Scientist: The target is a DNA-binding protein from Pseudomonas: MSKKITYEELMGLIAEAAVNHQQAETQRNSLRRELNALYKTYFTAYGHPYPNEPRKRIDPEDERFSGVLRFTDAAFQRWLAARYLTTSTKRKMRTLIQRLERSL

The starting nanobody is: QLQLVESGGGLVQPGGSLRLSCEASGFTLRFYITGWYRQAPGKQRELVAFITLLGGTLYADSVKGRFTISRDNAKNTVYLQMNSLRPEDTAIYYCAKEDRDFGPGSIDRELYWGKGTPVTVSS

Co-folded model of the target and the binder:
Amino acid sequence: MSKKITYEELMGLIAEAAVNHQQAETQRNSLRRELNALYKTYFTAYGHPYPNEPRKRIDPEDERFSGVLRFTDAAFQRWLAARYLTTSTKRKMRTLIQRLERSL
Amino acid sequence: QLQLVESGGGLVQPGGSLRLSCEASGFTLRFYITGWYRQAPGKQRELVAFITLLGGTLYADSVKGRFTISRDNAKNTVYLQMNSLRPEDTAIYYCAKEDRDFGPGSIDRELYWGKGTPVTVSS
Repeated sequence: MSKKITYEELMGLIAEAAVNHQQAETQRNSLRRELNALYKTYFTAYGHPYPNEPRKRIDPEDERFSGVLRFTDAAFQRWLAARYLTTSTKRKMRTLIQRLERSL
Repeated sequence: QLQLVESGGGLVQPGGSLRLSCEASGFTLRFYITGWYRQAPGKQRELVAFITLLGGTLYADSVKGRFTISRDNAKNTVYLQMNSLRPEDTAIYYCAKEDRDFGPGSIDRELYWGKGTPVTVSS
């Protein structure tokens, strides 16, 4: 059940949600760049398992990719959490904005 | 042909428990990010939980401490143990597979969905 909220309180919540979403999006993008760099680092150090196809999509069922997947796993987990947070904060922000629109 | 078949939904009283199952066919489940989303009437689907290739898990804040995702690789099945259920957990629960998050420049979020299993939590 939602509590009755003033216009000023709602505007404050929207502002906070917008900042939280922008920060989450920035973090997600930064962690994706870090993750992509780790893929490059691994392939530079150990070679791509398919040297004639360096843009071949990493297939998790292909054991030749197991090394790079293990190497990048921690960064992948951090990026995944940041992706979820970006989606969650966007949803919260949009819900608050819709509440404001209905009250105008 | 890829299939995700959810089961285990039903009607339960608040505080009760349910265990959802999702059996995969046409692919080997352990190699993908798989998990659960839910959709309440009139709302958008939201993430509930993921389990990743190497067994890492992620939970929505609203279910942390109450829900547990797990995987049985021999049965090609992912589970969602739901404890301390609340009326706000009422939704259709969907199993999902994420396809394309690996590799440099890969940001494609392709989700493959099951048919869903309904869960109702009410007195």

Every structure and effect on binding here comes from computation, not experiment.

The first mutant is Y32R+Y59H. Binder Tyr32 lies against target Pro60 and hydrogen-bonds to Glu61, while binder Tyr59 grazes target Tyr84. Would adopting it improve our design?

Colleague: No, it is a predicted setback. It yields no reliable pose, so contacts cannot explain the loss or show which replacement is responsible.

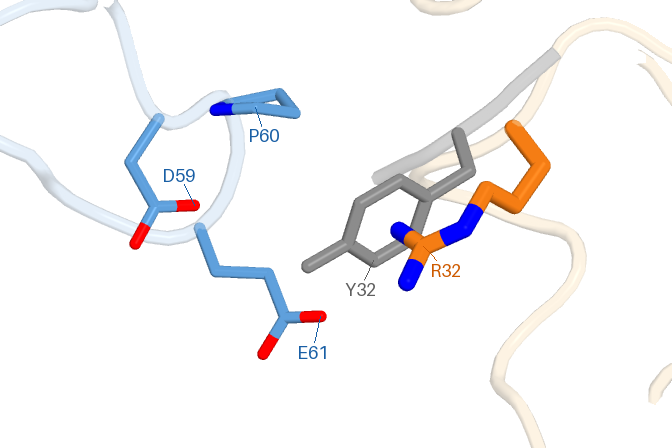
Y32R near target Asp59, Pro60 and Glu61, with the old side chain gray, the new one orange and target residues blue. These views use one predicted model apiece and draw its polar contacts as dashes; a bond that most other predictions lack is treated as absent in the text.

Scientist: Binder Phe31 also rests on target Pro60 and Glu61, and binder Arg100 just reaches target Arg57. Is binding worse or better with F31M+R100G?

Colleague: Worse, by prediction. Again the pose is too uncertain to interpret, and the starting sequence remains the working design.

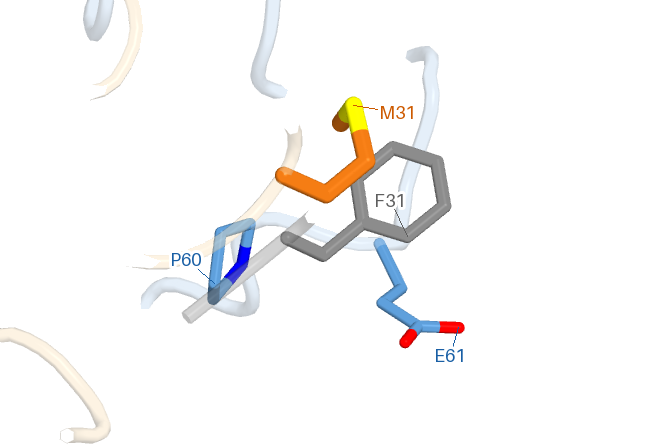
F31M beside target Pro60 and Glu61.

Scientist: Binder Leu54 touches target Asp73, and binder Phe102 sits among target Ile58, Pro60, Leu69 and Phe76. Does L54F+F102P outperform the working design?

Colleague: It does, by a wide predicted margin, and both replacements are kept. Phe54 spans target Leu69, Arg70 and Asp73. Pro102 meets target Tyr39 and Phe76, with a backbone hydrogen bond to Tyr39. The aromatic ring may cover more of the helix while proline shapes CDR3, but their contributions are not separated here.

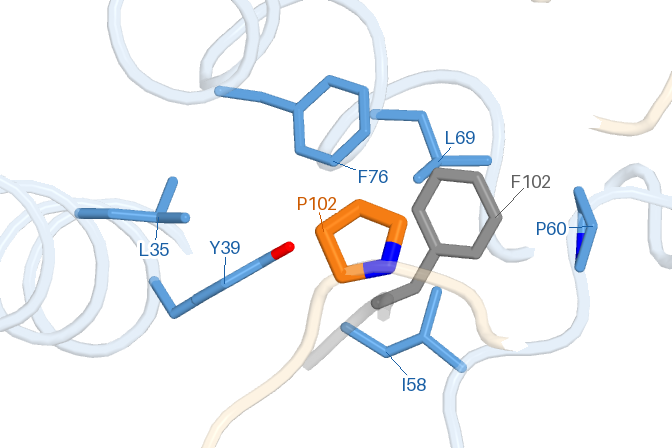
F102P among target Tyr39, Ile58, Pro60, Leu69 and Phe76.

Scientist: Binder Ser106 only brushes target Arg32. Does the S106P mutant bind more tightly?

Colleague: Yes, it is predicted to, and it becomes the working design. Pro106 has no lasting contact itself. However, binder Asp101 gains a salt bridge to target Arg32, and binder Arg100 reaches target Leu69 and bonds to Tyr39, which loses its bond to binder Pro102. Proline probably acts by restricting the loop's shape.

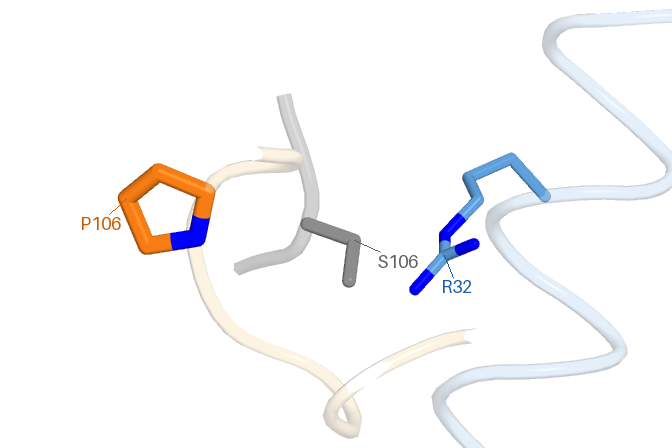
S106P near target Arg32.

Scientist: Binder Arg100 now contacts target Tyr39, Pro60, Leu69 and Phe76, while binder Glu110 has no steady partner. What does R100I+E110K do to affinity?

Colleague: It raises predicted affinity, so both carry forward. Ile100 settles against target Trp79, a plausible hydrophobic match, while Lys110 makes no persistent contact. Binder Asp101 trades its bridge to target Arg32 for contacts with Arg57 and Ile58, and binder Asp99 gains a backbone bond to target Arg57. Either replacement could account for the gain.

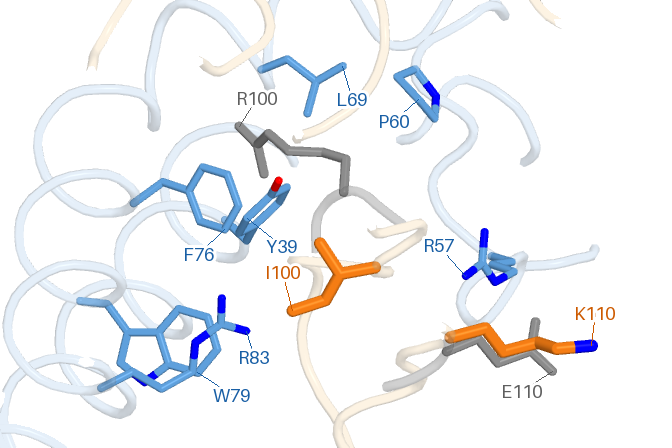
R100I+E110K with target Tyr39, Arg57, Phe76 and Trp79.

Scientist: Y32M replaces the binder tyrosine that touches target Pro60 and bonds to Glu61. Would switching to it be an improvement?

Colleague: No, the prediction is a setback. Met32 reaches target Pro60, Leu69 and Phe76 but lacks the Glu61 bond, and binder Phe31 loses its hold on target Pro60 and Glu61. The new hydrophobic contacts apparently do not compensate.

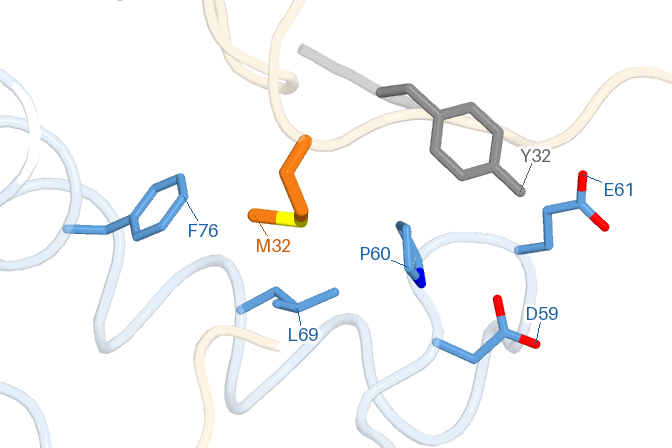
Y32M among target Pro60, Glu61, Leu69 and Phe76.

Scientist: Binder Ile100 leans on target Trp79, and the backbone of binder Gly103 bonds to target Arg32. Is binding better or worse with I100W+G103I?

Colleague: It is computed to be worse. Trp100 lies against target Ile58, Leu69 and Phe76 instead, while Ile103 keeps the backbone bond and touches target Arg57. Binder Asp99 and Asp101 lose their hydrogen bonds to target Arg57 and Ile58, suggesting that the added bulk displaces the loop.

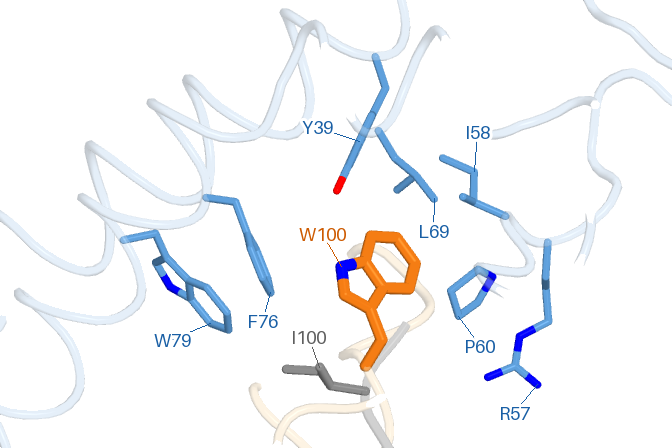
I100W with target Ile58, Leu69, Phe76 and Trp79.

Scientist: Binder Arg30 has no stable contact, while binder Pro102 touches target Tyr39, Ile58 and Phe76 and bonds to Arg32. Is it fair to say that R30G+P102F outperforms the working design?

Colleague: No, it is predicted to underperform. Phe102 recovers its original contacts, but those same hydrogen bonds from binder Asp99 and Asp101 disappear. That fits a loop-shaping role for proline, though R30G may contribute.

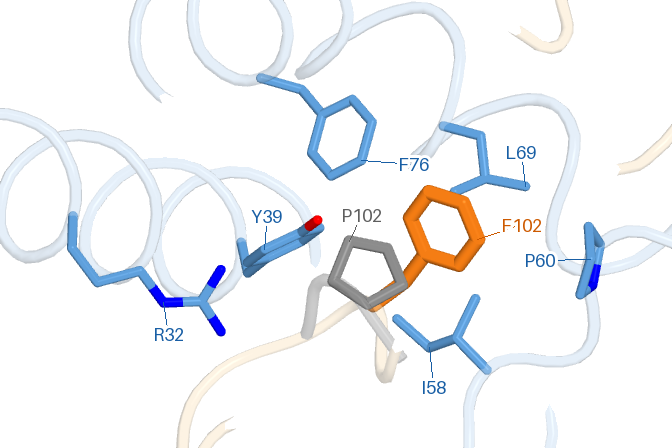
P102F among target Tyr39, Ile58, Pro60, Leu69 and Phe76.

Scientist: Binder Gly56 lightly touches target Gln77. Does G56E give tighter binding?

Colleague: No, modelled binding is much weaker. Glu56 presses against Gln77, and binder Asp61 loses its backbone bond to target Tyr84. There may be little room for a side chain, or CDR2 may need glycine's backbone freedom.

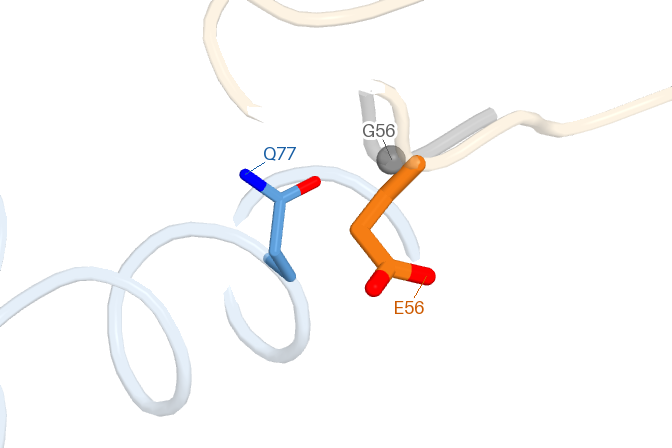
G56E beside target Gln77.

Scientist: What happens to affinity with Y32A, at the binder tyrosine that meets target Pro60 and Glu61?

Colleague: Predicted affinity falls sharply. Ala32 keeps no steady contact, and binder Thr52 and Asp99 lose hydrogen bonds to target Gln77 and Arg57. Given methionine's milder loss, both the bulk of tyrosine and its hydroxyl seem useful.

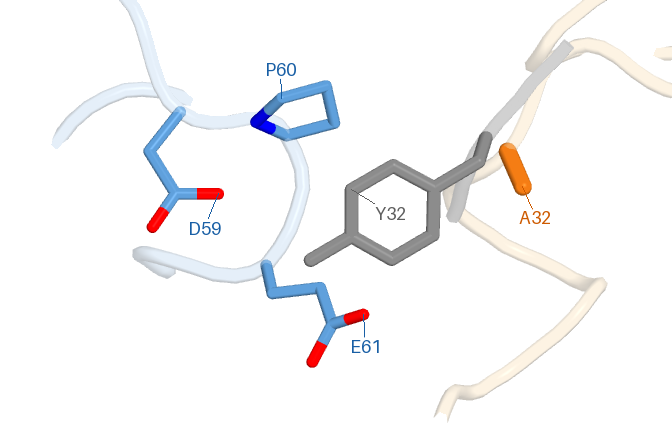
Y32A near target Asp59, Pro60 and Glu61.

Scientist: Target Arg83 forms a salt bridge with binder Glu98 and sits near the like charge of binder Arg109. Would moving to E98D+R109Y improve things?

Colleague: No, it is a large predicted setback. Asp98 keeps the bridge and bonds to target Tyr84, and Tyr109 lies against Arg83. Elsewhere, binder Thr52 and Asp61 lose their bonds to target Gln77 and Tyr84, so the local fit may come at the wider interface's expense.

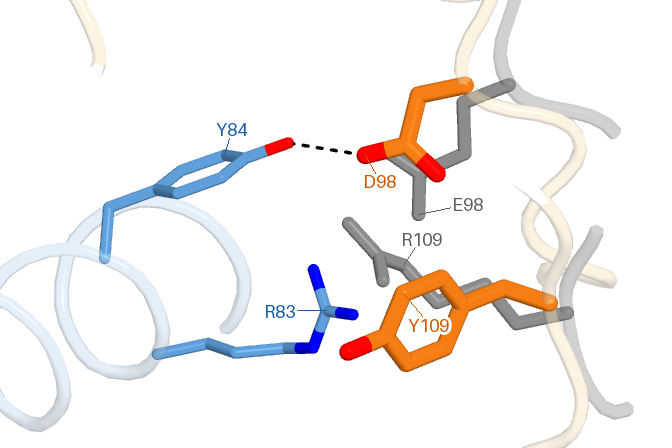
E98D+R109Y beside target Arg83 and Tyr84.

Scientist: R109E reverses the binder's charge next to target Arg83. Is binding worse or better?

Colleague: Far worse in the prediction, even though Glu109 forms a salt bridge with Arg83. Binder Thr52 loses its bond to target Gln77, but the contacts do not really explain so large a drop. Pairing opposite charges does not guarantee a gain.

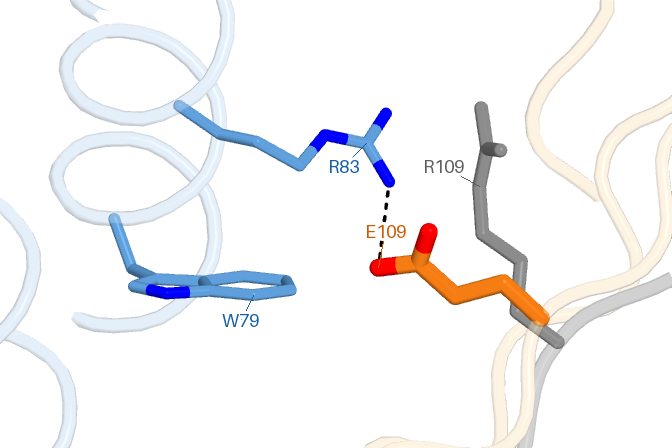
R109E near target Trp79 and Arg83.

Scientist: Binder Asp101 rests on target Arg57 and Ile58, bonding to the latter's backbone, and binder Gly105 has a backbone bond to target Arg32. Does D101L+G105T outperform the working design?

Colleague: No, it is expected to underperform badly. Leu101 touches target Pro60 instead, and Thr105 scarcely reaches Arg32. Leucine's side chain cannot hydrogen-bond and threonine may strain the turn, so either could be responsible.

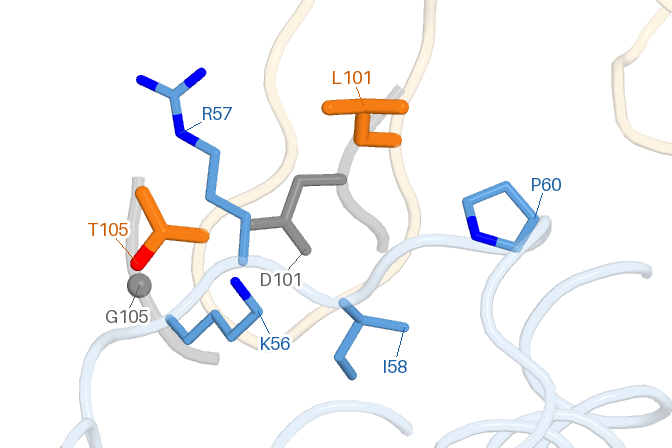
D101L+G105T with target Arg57, Ile58 and Pro60.

Scientist: Binder Leu53 contacts target Leu69, and binder Arg109 neighbors target Arg83. Does L53V+R109Y bind more tightly?

Colleague: No, predicted binding is far weaker. The shorter Val53 loses its contact, and Tyr109 only skims Arg83. Target Tyr84 exchanges binder Ala60 and Asp61 for other partners, hinting at a shifted fit. Every mutant so far that replaces Arg109 does much worse, although only R109E isolates that position.

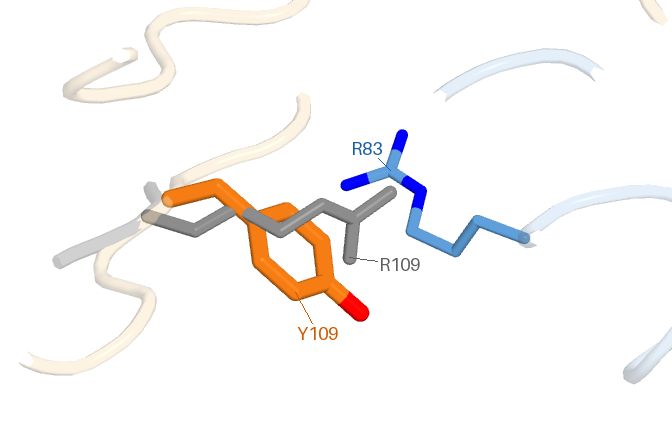
R109Y beside target Arg83.

Scientist: Back at binder Gly56, which grazes target Gln77, what does G56I do to affinity?

Colleague: It greatly reduces predicted affinity. No trustworthy pose emerges, so there are no contacts to read. With charged and hydrophobic replacements both faring poorly, glycine's size or flexibility is probably what matters.

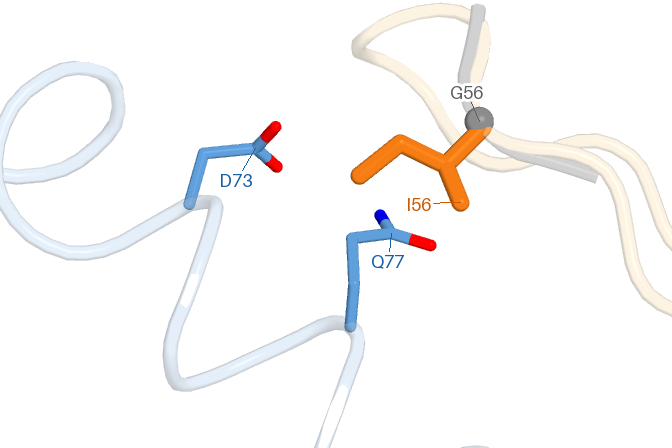
G56I laid onto the earlier design's pose, near target Asp73 and Gln77.

Scientist: Binder Phe54 covers target Leu69, Arg70 and Asp73. Would taking F54Y improve the design?

Colleague: No, it is predicted to be a lateral change, so Phe54 stays. Tyr54 covers the same residues, suggesting that the ring does the work and the hydroxyl is simply tolerated.

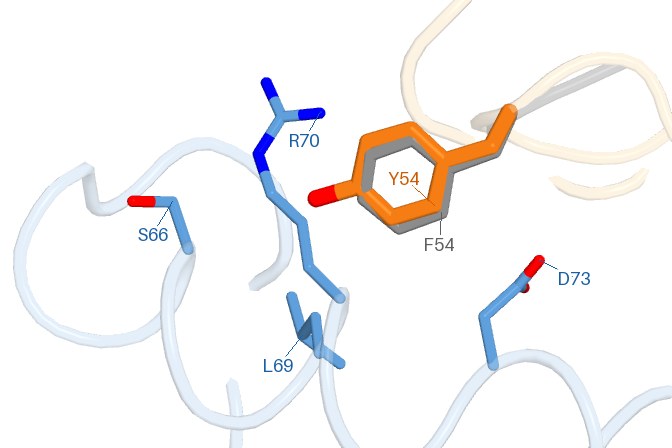
F54Y against target Leu69, Arg70 and Asp73.

Scientist: Binder Phe50 touches target Leu80, and binder Asp101 holds target Arg57 and Ile58. Is binding better or worse with F50Y+D101E?

Colleague: Worse, as modelled. Tyr50 still touches Leu80, but Glu101 finds no lasting partner, and binder Ala60 and Asp61 let go of target Tyr84. Glutamate may be too long despite having the same charge, though F50Y cannot be ruled out.

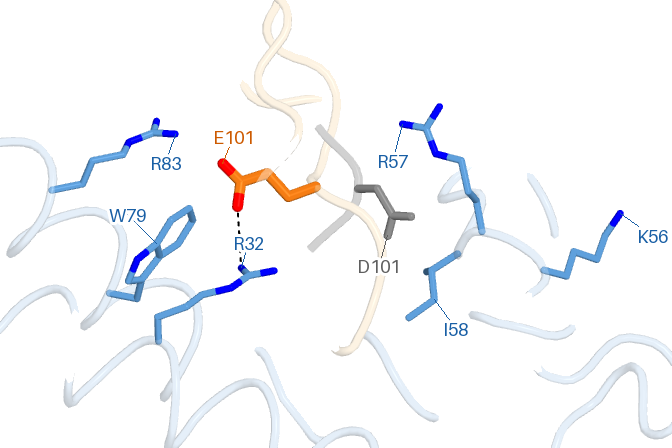
D101E with target Arg32, Arg57 and Ile58.

Scientist: G56H+G105D replaces the binder glycines that brush target Gln77 and bond to target Arg32, respectively. Is it accurate to say it outperforms the working design?

Colleague: No, its computed binding falls short. His56 hydrogen-bonds to Gln77, but binder Thr52 stops doing so. Asp105 forms a salt bridge with target Arg55 in place of the Arg32 bond, and binder Ile100 leaves target Trp79. The new interactions seem to displace existing ones.

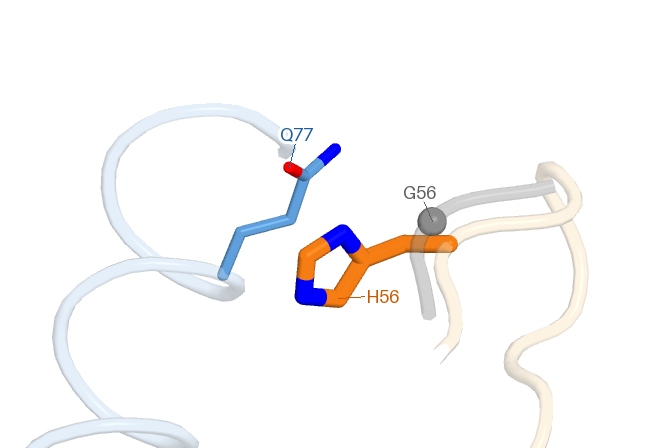
G56H beside target Gln77.

Scientist: With binder Phe54 on target Leu69, Arg70 and Asp73, and binder Gly105 bonded to target Arg32, how does F54H+G105I affect affinity?

Colleague: It lowers predicted affinity steeply. His54 bonds to Asp73 but gives up Leu69 and Arg70, while Ile105 touches target Arg55 instead of Arg32. A smaller, more polar ring and a bulkier turn could both be costly.

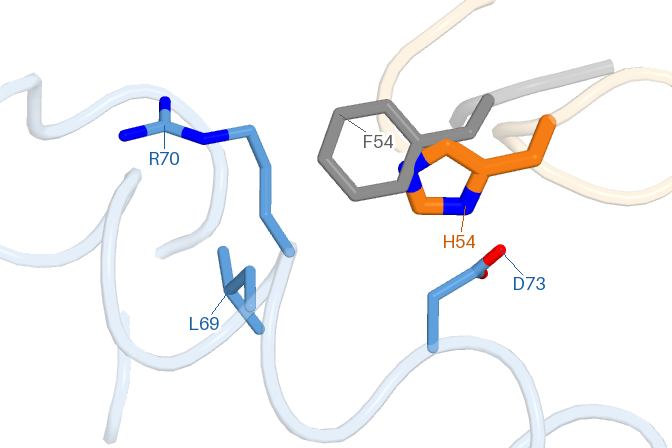
F54H near target Leu69, Arg70 and Asp73.

Scientist: Which design ranks highest overall?

Colleague: The one carrying L54F+R100I+F102P+S106P+E110K, which has a confidently modelled interface and is predicted to bind far better than the start. Its sequence is: QLQLVESGGGLVQPGGSLRLSCEASGFTLRFYITGWYRQAPGKQRELVAFITLFGGTLYADSVKGRFTISRDNAKNTVYLQMNSLRPEDTAIYYCAKEDIDPGPGPIDRKLYWGKGTPVTVSS

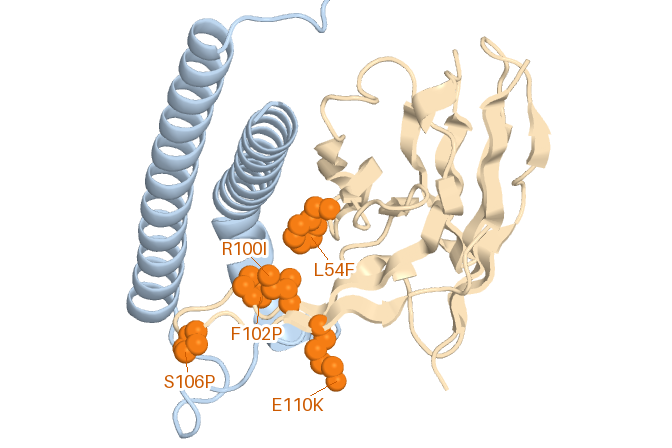
The whole final complex, with the target pale blue, the binder pale orange and side chains that differ from the start as orange spheres.

Scientist: What does this target want from a binder?

Colleague: The predictions favor tyrosine at binder position 32, against target Pro60 and Glu61, and phenylalanine or tyrosine at binder position 54, across target Leu69, Arg70 and Asp73. In CDR3 they favor prolines at 102 and 106, Ile100 against target Trp79, a short Asp101 beside target Arg57 and Ile58, and glycines at 103 and 105 whose backbones bond to target Arg32. Of these loop preferences, only Pro106 rests on a lone replacement.

Around these, binder Ile33, Leu47, Phe50 and Leu58 cover the target's helical face from Phe76 to Tyr84, while binder Glu98 and Glu46 pair with target Arg83 and Arg91. Those roles are read from the modelled structure, since none of these positions is varied alone.

The predictions argue against adding a side chain at binder Gly56, crowding the CDR3 turn, or replacing binder Arg109, however awkward its charge looks. They favor keeping the existing network intact over adding a salt bridge or hydrogen bond that disturbs it.